Minibinder substitutions against L-2,4-diaminobutyric acid acetyltransferase

The site on this L-2,4-diaminobutyric acid acetyltransferase, from Actinomycetota, mixes aromatic and aliphatic side chains with charged ones, spread over helices, strands and loops. A binder has to cover the nonpolar surface without stranding polar groups, its own or the target's, away from water. The structures and effects described here are all computed, not measured, and real binding may differ.

Target sequence: MPGQHTIAPPVLADAAALWRLARDSRTLDLNSPYAYALWCRDFAGTSVVAKAEGRIIGFVTGYRRPSSPDVAMVWLVAVDPSQRRKNLAAAMLDDLVARLVRDGVRYLETTIAPGNDASIRLFASFATRWNAPVGRTGFLAPSDFPSEVGAHEPEELYRIGPLAHDNVHATVRMRA

Starting binder, 64 residues: DDDDDDSEAFAALKRYLGRRLFRRLRRVLRDKYGLDDDNIFYVIQYLIKYYDKAQIDDIADALE

Folding the sequences together gives this model.
């Protein structure tokens, strides 16, 4: 009972809290609170929020690739600073992916900048728990972005899979 | 052009950006930059992540 959280898809009413959490827990400037309404309404099926005592303490947003819907992209992962080092991001990711695999997803993808060690560790640990291979490729080089978009660091595409229902090792807790 | 969207994700982007801005971005990214639909979706989502609609409109102008 004490200190426990629930993990579930977002609802539209969560959008402002997600925006505030992203603002407060990261330096990333997500310019539009309305973009979180987009995720909570139109991408709820590929997203999760974590709540403790009615407060949102973390979220993962994602989408299924338009051309290959058996592939899900994880877009954003955010955790309230009060929840650091409690494995909340891993728990949210496992919950989301278990649902997505039941819904026909076979691969998880995400893009990670090479210097983002926290994300690299998160997804490496996920792949280990799910007993799934990890592939990495160049995704969008700086030359693939129009120069008018601005200077952004290149990211690598991580593909984790194939994923299967019987590969869920979430019962083997890494933090325990 | 074609408003019949086979992807719910593109429909969501149209609702967010408005049809005019979305179609301008999709067309220029496809025709001038050669991106396929997956990469078009990714780039537009990337823009939404970092810029507001007015800034995205200015970027679309610059891309054309």
């Amino acid at each position: 009972m004490p200190g426990q959280h629930t993990i579930a898809p977002p609802v539209l009413a969560d959008a402002a809290a997600l925006w505030r959490l992203a603002r407060d827990s990261r330096t990333l400037d997500l310019n539009s609170p309305y973009a979180y309404a987009l995720w909570c309404r139109d991408f709820a099926g590929t997203s999760v929020v974590a709540k403790a005592e009615g407060r949102i303490i973390g979220f993962v947003t994602g989408y299924r690739r338009p051309s290959s819907p058996d592939v899900a992209m994880v877009w954003l992962v955010a955790v309230d600073p009060s929840q650091r080092r409690k494995n909340l991001a891993a728990a949210m990711l496992d919950d989301l992916v278990a649902r997505l695999v039941r819904d026909g997803v076979r691969y998880l993808e995400t893009t990670i900048a090479p210097g983002n060690d926290a994300s690299i560790r998160l997804f490496a640990s996920f792949a280990t728990r799910w007993n799934a291979p990890v592939g990495r490729t160049g995704f969008l080089a700086p030359s693939d972005f129009p120069s008018e978009v601005g200077a952004h660091e290149p990211e690598e595409l991580y593909r984790i899979g194939p994923l299967a229902h019987d590969n869920v090792h979430a019962t083997v807790r890494m933090r325990a | 052009d074609d408003d019949d969207d086979d992807s719910e994700a593109f429909a969501a982007l149209k609702r967010y950006l408005g049809r005019r801005l979305f179609r301008r971005l999709r067309r220029v990214l496809r025709d001038k930059y050669g991106l396929d639909d997956d990469n078009i979706f990714y780039v537009i989502q990337y823009l939404i992540k970092y810029y507001d609609k007015a800034q995205i409109d200015d970027i679309a102008d610059a891309l054309e």

The starting design has no reliably predicted binding mode. Each mutant is built on the best design so far, called the reference, and compared with it. Substitutions always belong to the binder.

The double mutant D38F with Y51W has lower predicted affinity than the reference. It replaces an acid in the binder's third helix with an aromatic ring and enlarges a loop aromatic. Neither design settles into a dependable position on the target, so no contacts explain the loss, and neither substitution can be blamed alone. The starting design remains the reference.

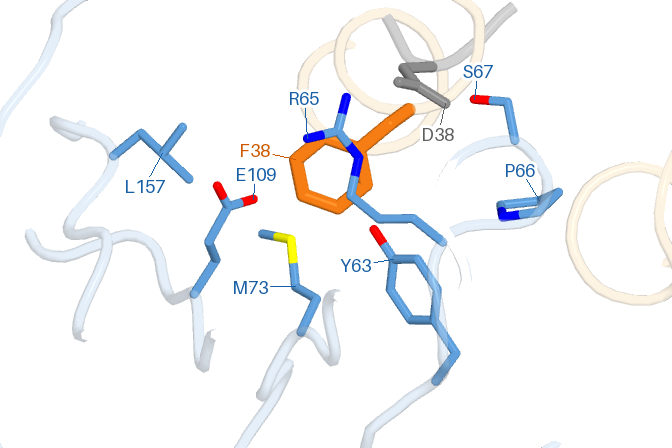
The D38F substitution near target Y63, R65, P66 and S67, with the old side chain gray, the new one orange and target residues blue. Dashes in these pictures mark polar contacts in a single prediction; some don't hold up in repeat predictions, and the text doesn't count them.

The complex bearing Y51N alone is likely tighter than that of the reference. The loop tyrosine becomes a small polar amide, and the binder now takes up a credible position on the target. N51 itself makes no consistent contact there, so the benefit is presumably indirect, perhaps through loop shape or the removal of an awkward ring. Y51N is carried forward.

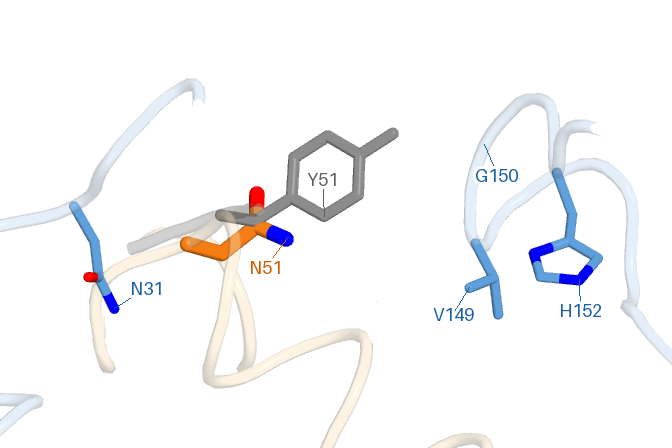
Y51N with target N31, V149, G150 and H152.

For L13F, the prediction is a loss in affinity. The binder's L13, in the first helix, only grazes target L38, and with phenylalanine there the model no longer places the binder with confidence. A light contact need not mean spare room: the larger, rigid ring may disturb the interface or the packing of the binder's own helices. Leucine stays.

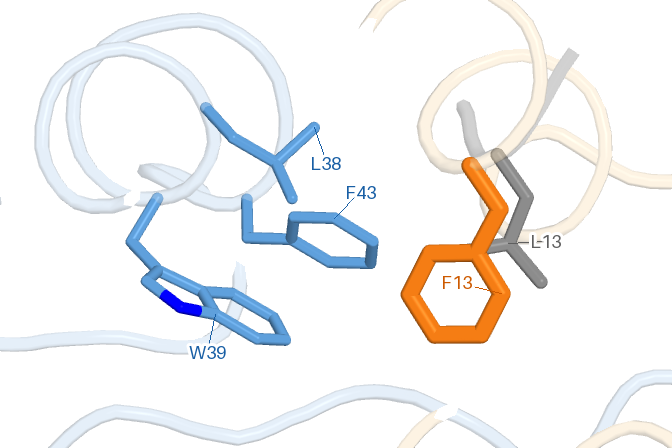
L13F with target L38, W39 and F43.

Y33H sends predicted affinity down. The binder's Y33, in the second helix, rests on target P146 and hydrogen bonds to target E148. With histidine, no dependable binding mode remains. The imidazole is smaller and more polar than the tyrosine ring, and may be a poorer cover for the nonpolar face of a proline. The substitution is dropped.

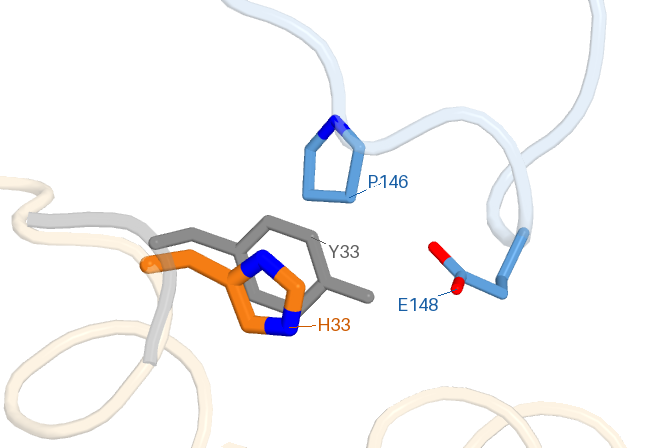
Y33H with target P146 and E148.

With Y16F, predicted affinity improves over the reference. The tyrosine in the binder's first helix lies against Y34 and L38 of a target helix; phenylalanine keeps both and adds target A37. Removing the hydroxyl plausibly lets the ring settle onto this nonpolar patch without the cost of taking a polar group out of water. Elsewhere, binder A9 meets target P66, and target D29 gains a salt bridge from binder K49 and a hydrogen bond from binder Y50, suggesting better seating overall. Y16F joins Y51N in the reference.

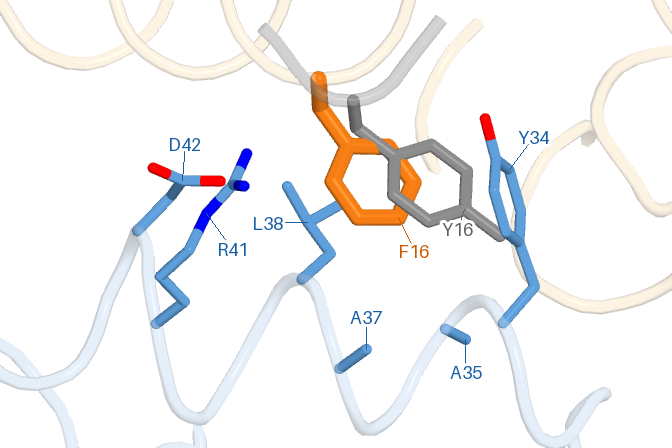
Y16F with target Y34, A37, L38, R41 and D42.

The complex bearing Y50F is likely no different in strength from the reference. In the binder's third helix, the hydrogen bond from Y50 to target D29 gives way to simple packing against the same residue. Binder Y42 meanwhile picks up a hydrogen bond to target T111 and contact with target L140. Either these changes compensate or the bond to D29 is worth little, as is common when water competes for both partners. The reference keeps Y50.

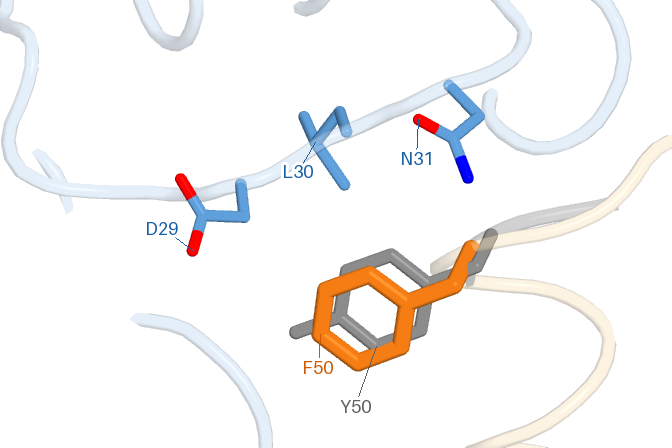
Y50F with target D29, L30 and N31.

F16L probably costs affinity. The binder's F16 spans target Y34, A37 and L38, whereas the leucine mutant has no well-defined placement. Leucine is also hydrophobic, so that property alone seems insufficient here; the patch appears to need the reach and flat face of a ring. Phenylalanine is kept.

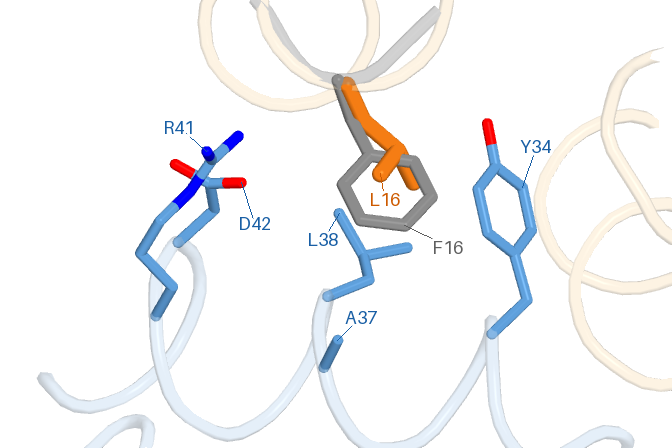
F16L laid onto the earlier design's pose, with target Y34, A37 and L38.

Y33L leaves predicted affinity about level. Leucine gives up the hydrogen bond to target E148 but keeps target P146 and adds target F145. Binder L29, L35 and Y42 gain contact with target P146, D144 and L140, respectively. In exchange, binder V43 leaves target V149, binder Y46 loses its hydrogen bond to the backbone of target A151, and the salt bridge from binder K49 to target D29 breaks. Taken with the histidine mutant, this suggests that nonpolar cover of the proline matters more at position 33 than hydrogen bonding. With no net gain, Y33 stays.

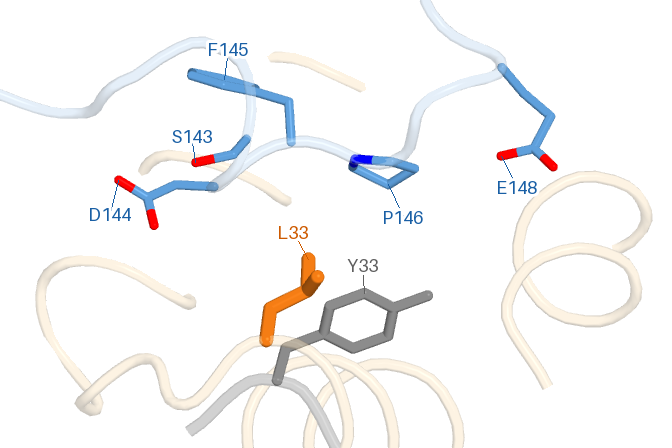
Y33L with target D144, F145, P146 and E148.

Under S7V, computed affinity falls below the reference. Serine and valine both touch target P66 from the loop ahead of the binder's first helix, so the differences lie elsewhere. Binder A9, D38 and K53 lose their packing on target P66, S67 and Y34, respectively, and binder R15 comes close to the like-charged target R41. New contacts from binder Y42 to target L140 and H152 apparently do not compensate. Serine often caps the start of a helix, which valine cannot do, and losing such a cap could shift the binder. S7 is retained.

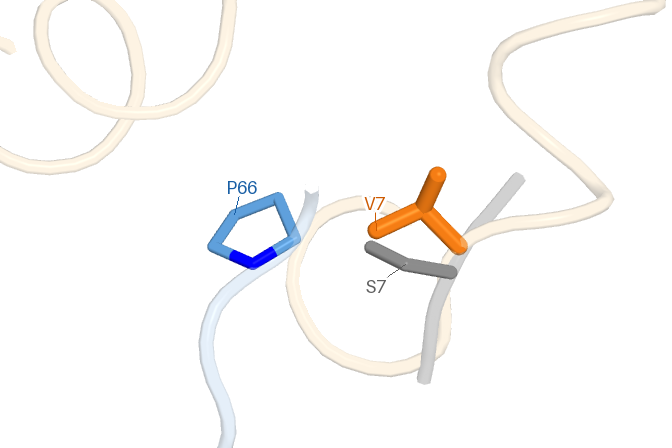
S7V with target P66.

The complex bearing S7K and L17I together is likely far looser than the reference. Before the change, binder S7 sits on target P66 and binder L17, in the first helix, just brushes target Y34; afterward there is no trustworthy binding mode. Lysine puts a long, charged chain in place of the small serine, and isoleucine branches close to the backbone, which helices tolerate less well than leucine. Either could contribute, and both are discarded.

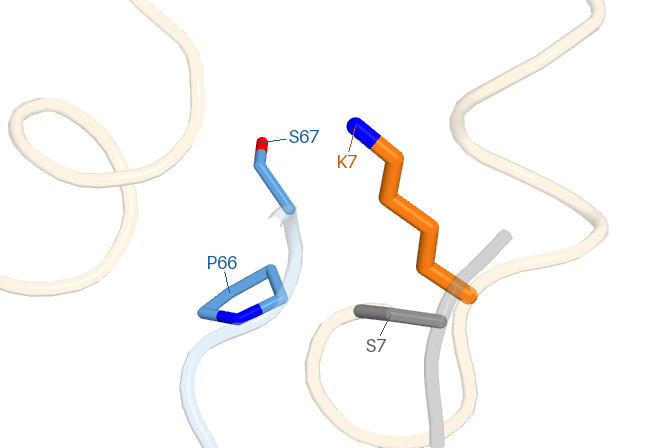
S7K with target P66 and S67.

D52Y probably makes no real difference to affinity. The aspartate in this binder loop hardly reaches target Y34, while tyrosine packs against it. Binder Y42 also gains target H152, and binder D38 loses its packing on target S67. An added aromatic contact thus brings no clear predicted benefit, perhaps because it stays largely exposed to solvent. The reference is unchanged.

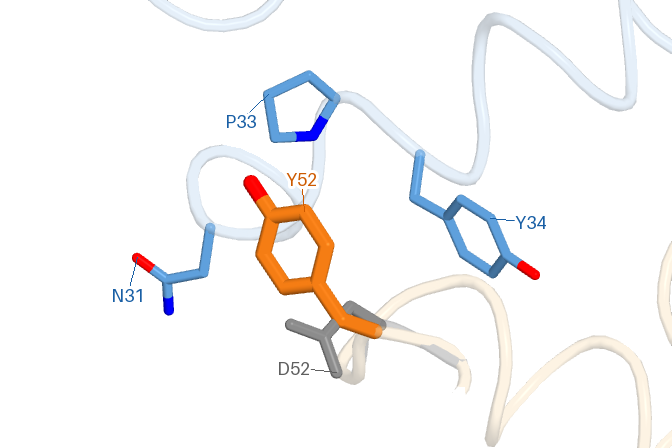
D52Y with target N31, P33 and Y34.

L17V with V43Y takes predicted affinity sharply down. In the reference, binder L17 is marginal to target Y34, and binder V43, in the third helix, fits against target F145 and V149. The mutant cannot be placed reliably. Tyrosine may be too large for the space valine occupies, and valine at position 17 may weaken the first helix, but the two effects cannot be separated. Neither substitution is kept.

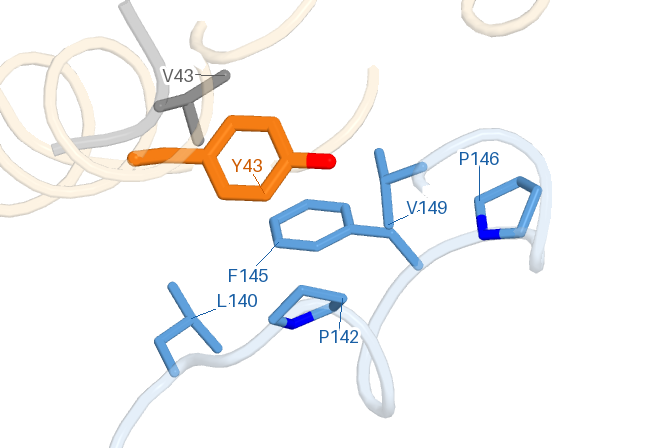
V43Y with target L140, F145, P146 and V149.

With F16Q, predicted affinity drops far below the reference. The binder gives up the ring that covers target Y34, A37 and L38, and no convincing binding mode survives. Glutamine offers a flexible chain and an amide that is costly to bury. The series at position 16 suggests that both shape and polarity count: phenylalanine is favored over tyrosine, leucine falls short, and glutamine falls much further. F16 stays.

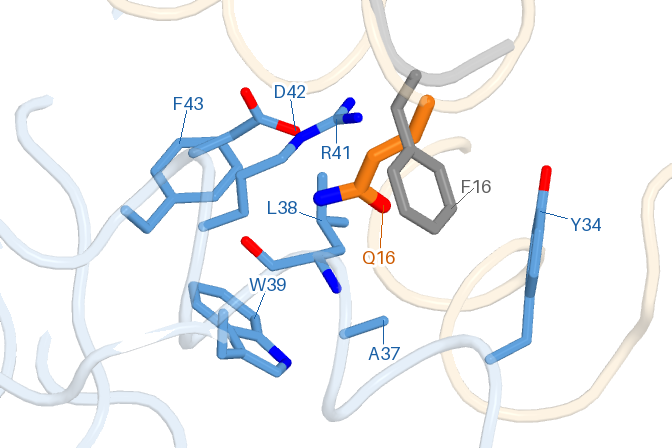
F16Q laid onto the earlier design's pose, with target Y34, A37, L38 and D42.

The complex bearing Q45L is likely tighter than the reference. From the binder's third helix, glutamine lies against target W39 and W75 with no hydrogen bond to the target. Leucine keeps both tryptophans and adds target Y63. A hydrocarbon of similar size probably suits this aromatic cluster because it fills the space without burying an amide. Q45L is carried forward.

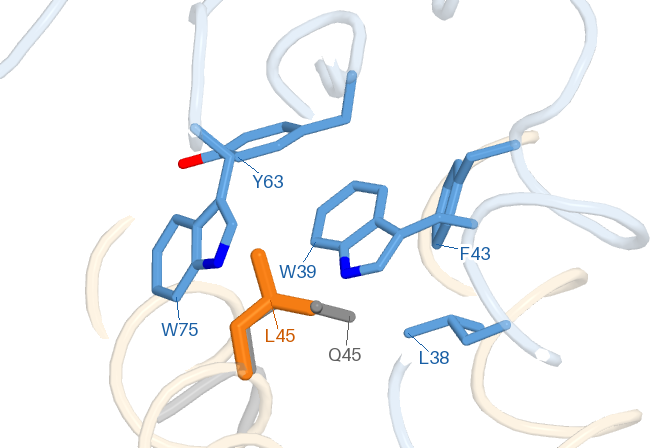
Q45L with target W39, Y63 and W75.

For A12R together with Y42I, the prediction is a gain in affinity. In the binder's first helix, A12 touches target D42 and F43; arginine keeps both and reaches a hydrogen bond to the backbone of D42. In the third helix, binder Y42 contacts target W75, F139, L140 and F145, whereas the smaller isoleucine retains only F139. Binder Y46 now packs on target W75, possibly using room the tyrosine has vacated, and binder F16 extends to target D42.

The gain comes despite the loss of the salt bridge from binder R15 to target D42 and of the hydrogen bonds from binder Y33 to target E148 and from binder Y46 to the backbone of target A151. Neither substitution is tried alone, so the credit belongs to the pair, and both enter the reference.

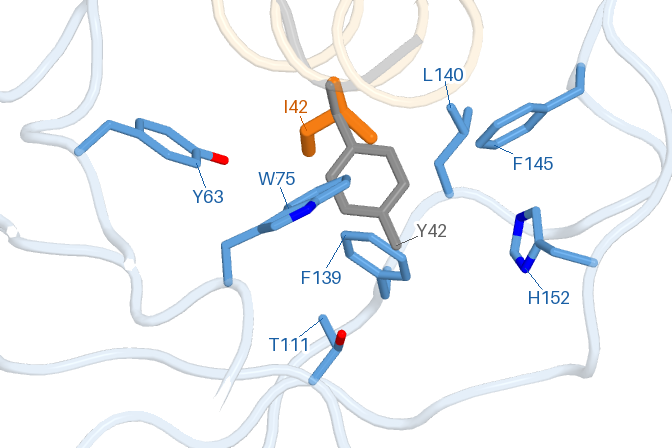
Y42I with target W75, F139, L140 and F145.

V43A holds predicted affinity about level. Alanine still reaches target F145 and V149, as valine does. Around it, binder L29 gains target P146, and binder N39 and I42 move from target L140 and F139, respectively, onto target F145, while binder D38 loses its packing on target S67. Neighboring residues seem able to adjust to the smaller side chain, with no net benefit. V43 stays.

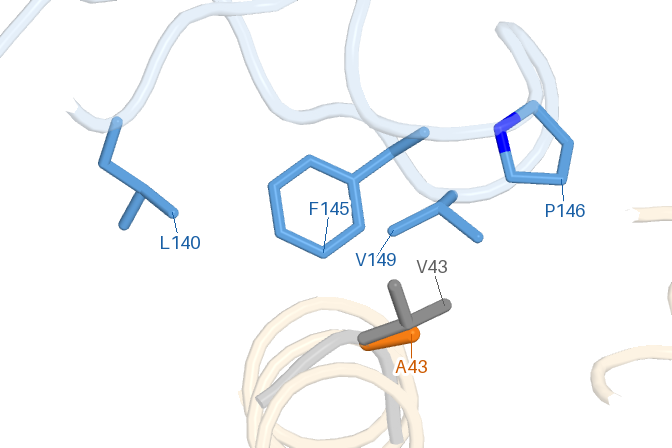
V43A with target L140, F145, P146 and V149.

The best design overall carries A12R, Y16F, Y42I, Q45L and Y51N. It is predicted to bind far better than the starting design, with a confidently modelled interface.

Final sequence: DDDDDDSEAFARLKRFLGRRLFRRLRRVLRDKYGLDDDNIFIVILYLIKYNDKAQIDDIADALE

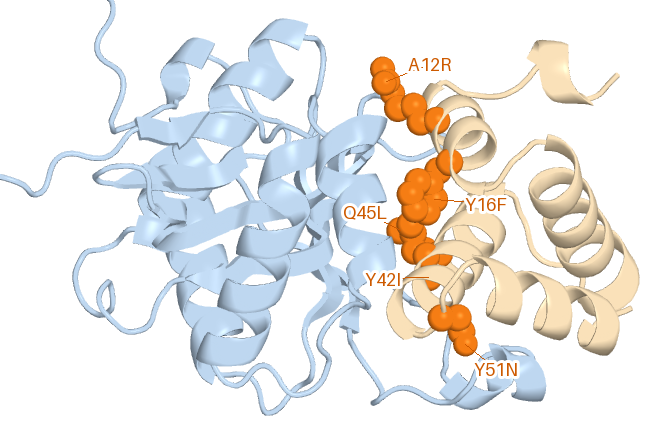
The whole final complex, with the target pale blue, the binder pale orange and the side chains that differ from the start as orange spheres.

The predictions favor a binder that covers this target's nonpolar patches with closely fitted side chains. The clearest preferences are phenylalanine at binder position 16, over target Y34, A37 and L38, and leucine at 45, against target W39, Y63 and W75. Position 33 takes tyrosine or leucine over target P146, and position 43 takes valine or alanine against target F145 and V149. R12 and I42 are favored as a pair, along with serine at 7 and asparagine at 51, although the latter has no steady target contact.

The binder's third helix carries much of the remaining modelled interface, though these contacts are not tested individually. Its F41 lies on target F43, Y63 and P66, its Y46 on target W75, F145 and H152, and its I48 on target Y34, A35 and L38. Binder D38 and K49 form salt bridges with target R65 and D29, and the backbones of binder I48 and K49 hydrogen bond to target S32.

The predictions disfavor a polar or nonaromatic residue at binder position 16, phenylalanine at 13, histidine at 33 and valine at 7. The pairs D38F with Y51W, S7K with L17I, and L17V with V43Y also fare poorly, without singling out a culprit. An extra ring at 52 adds little, and several side-chain hydrogen bonds appear expendable, so the predictions favor getting the nonpolar fit in place before adding further contacts.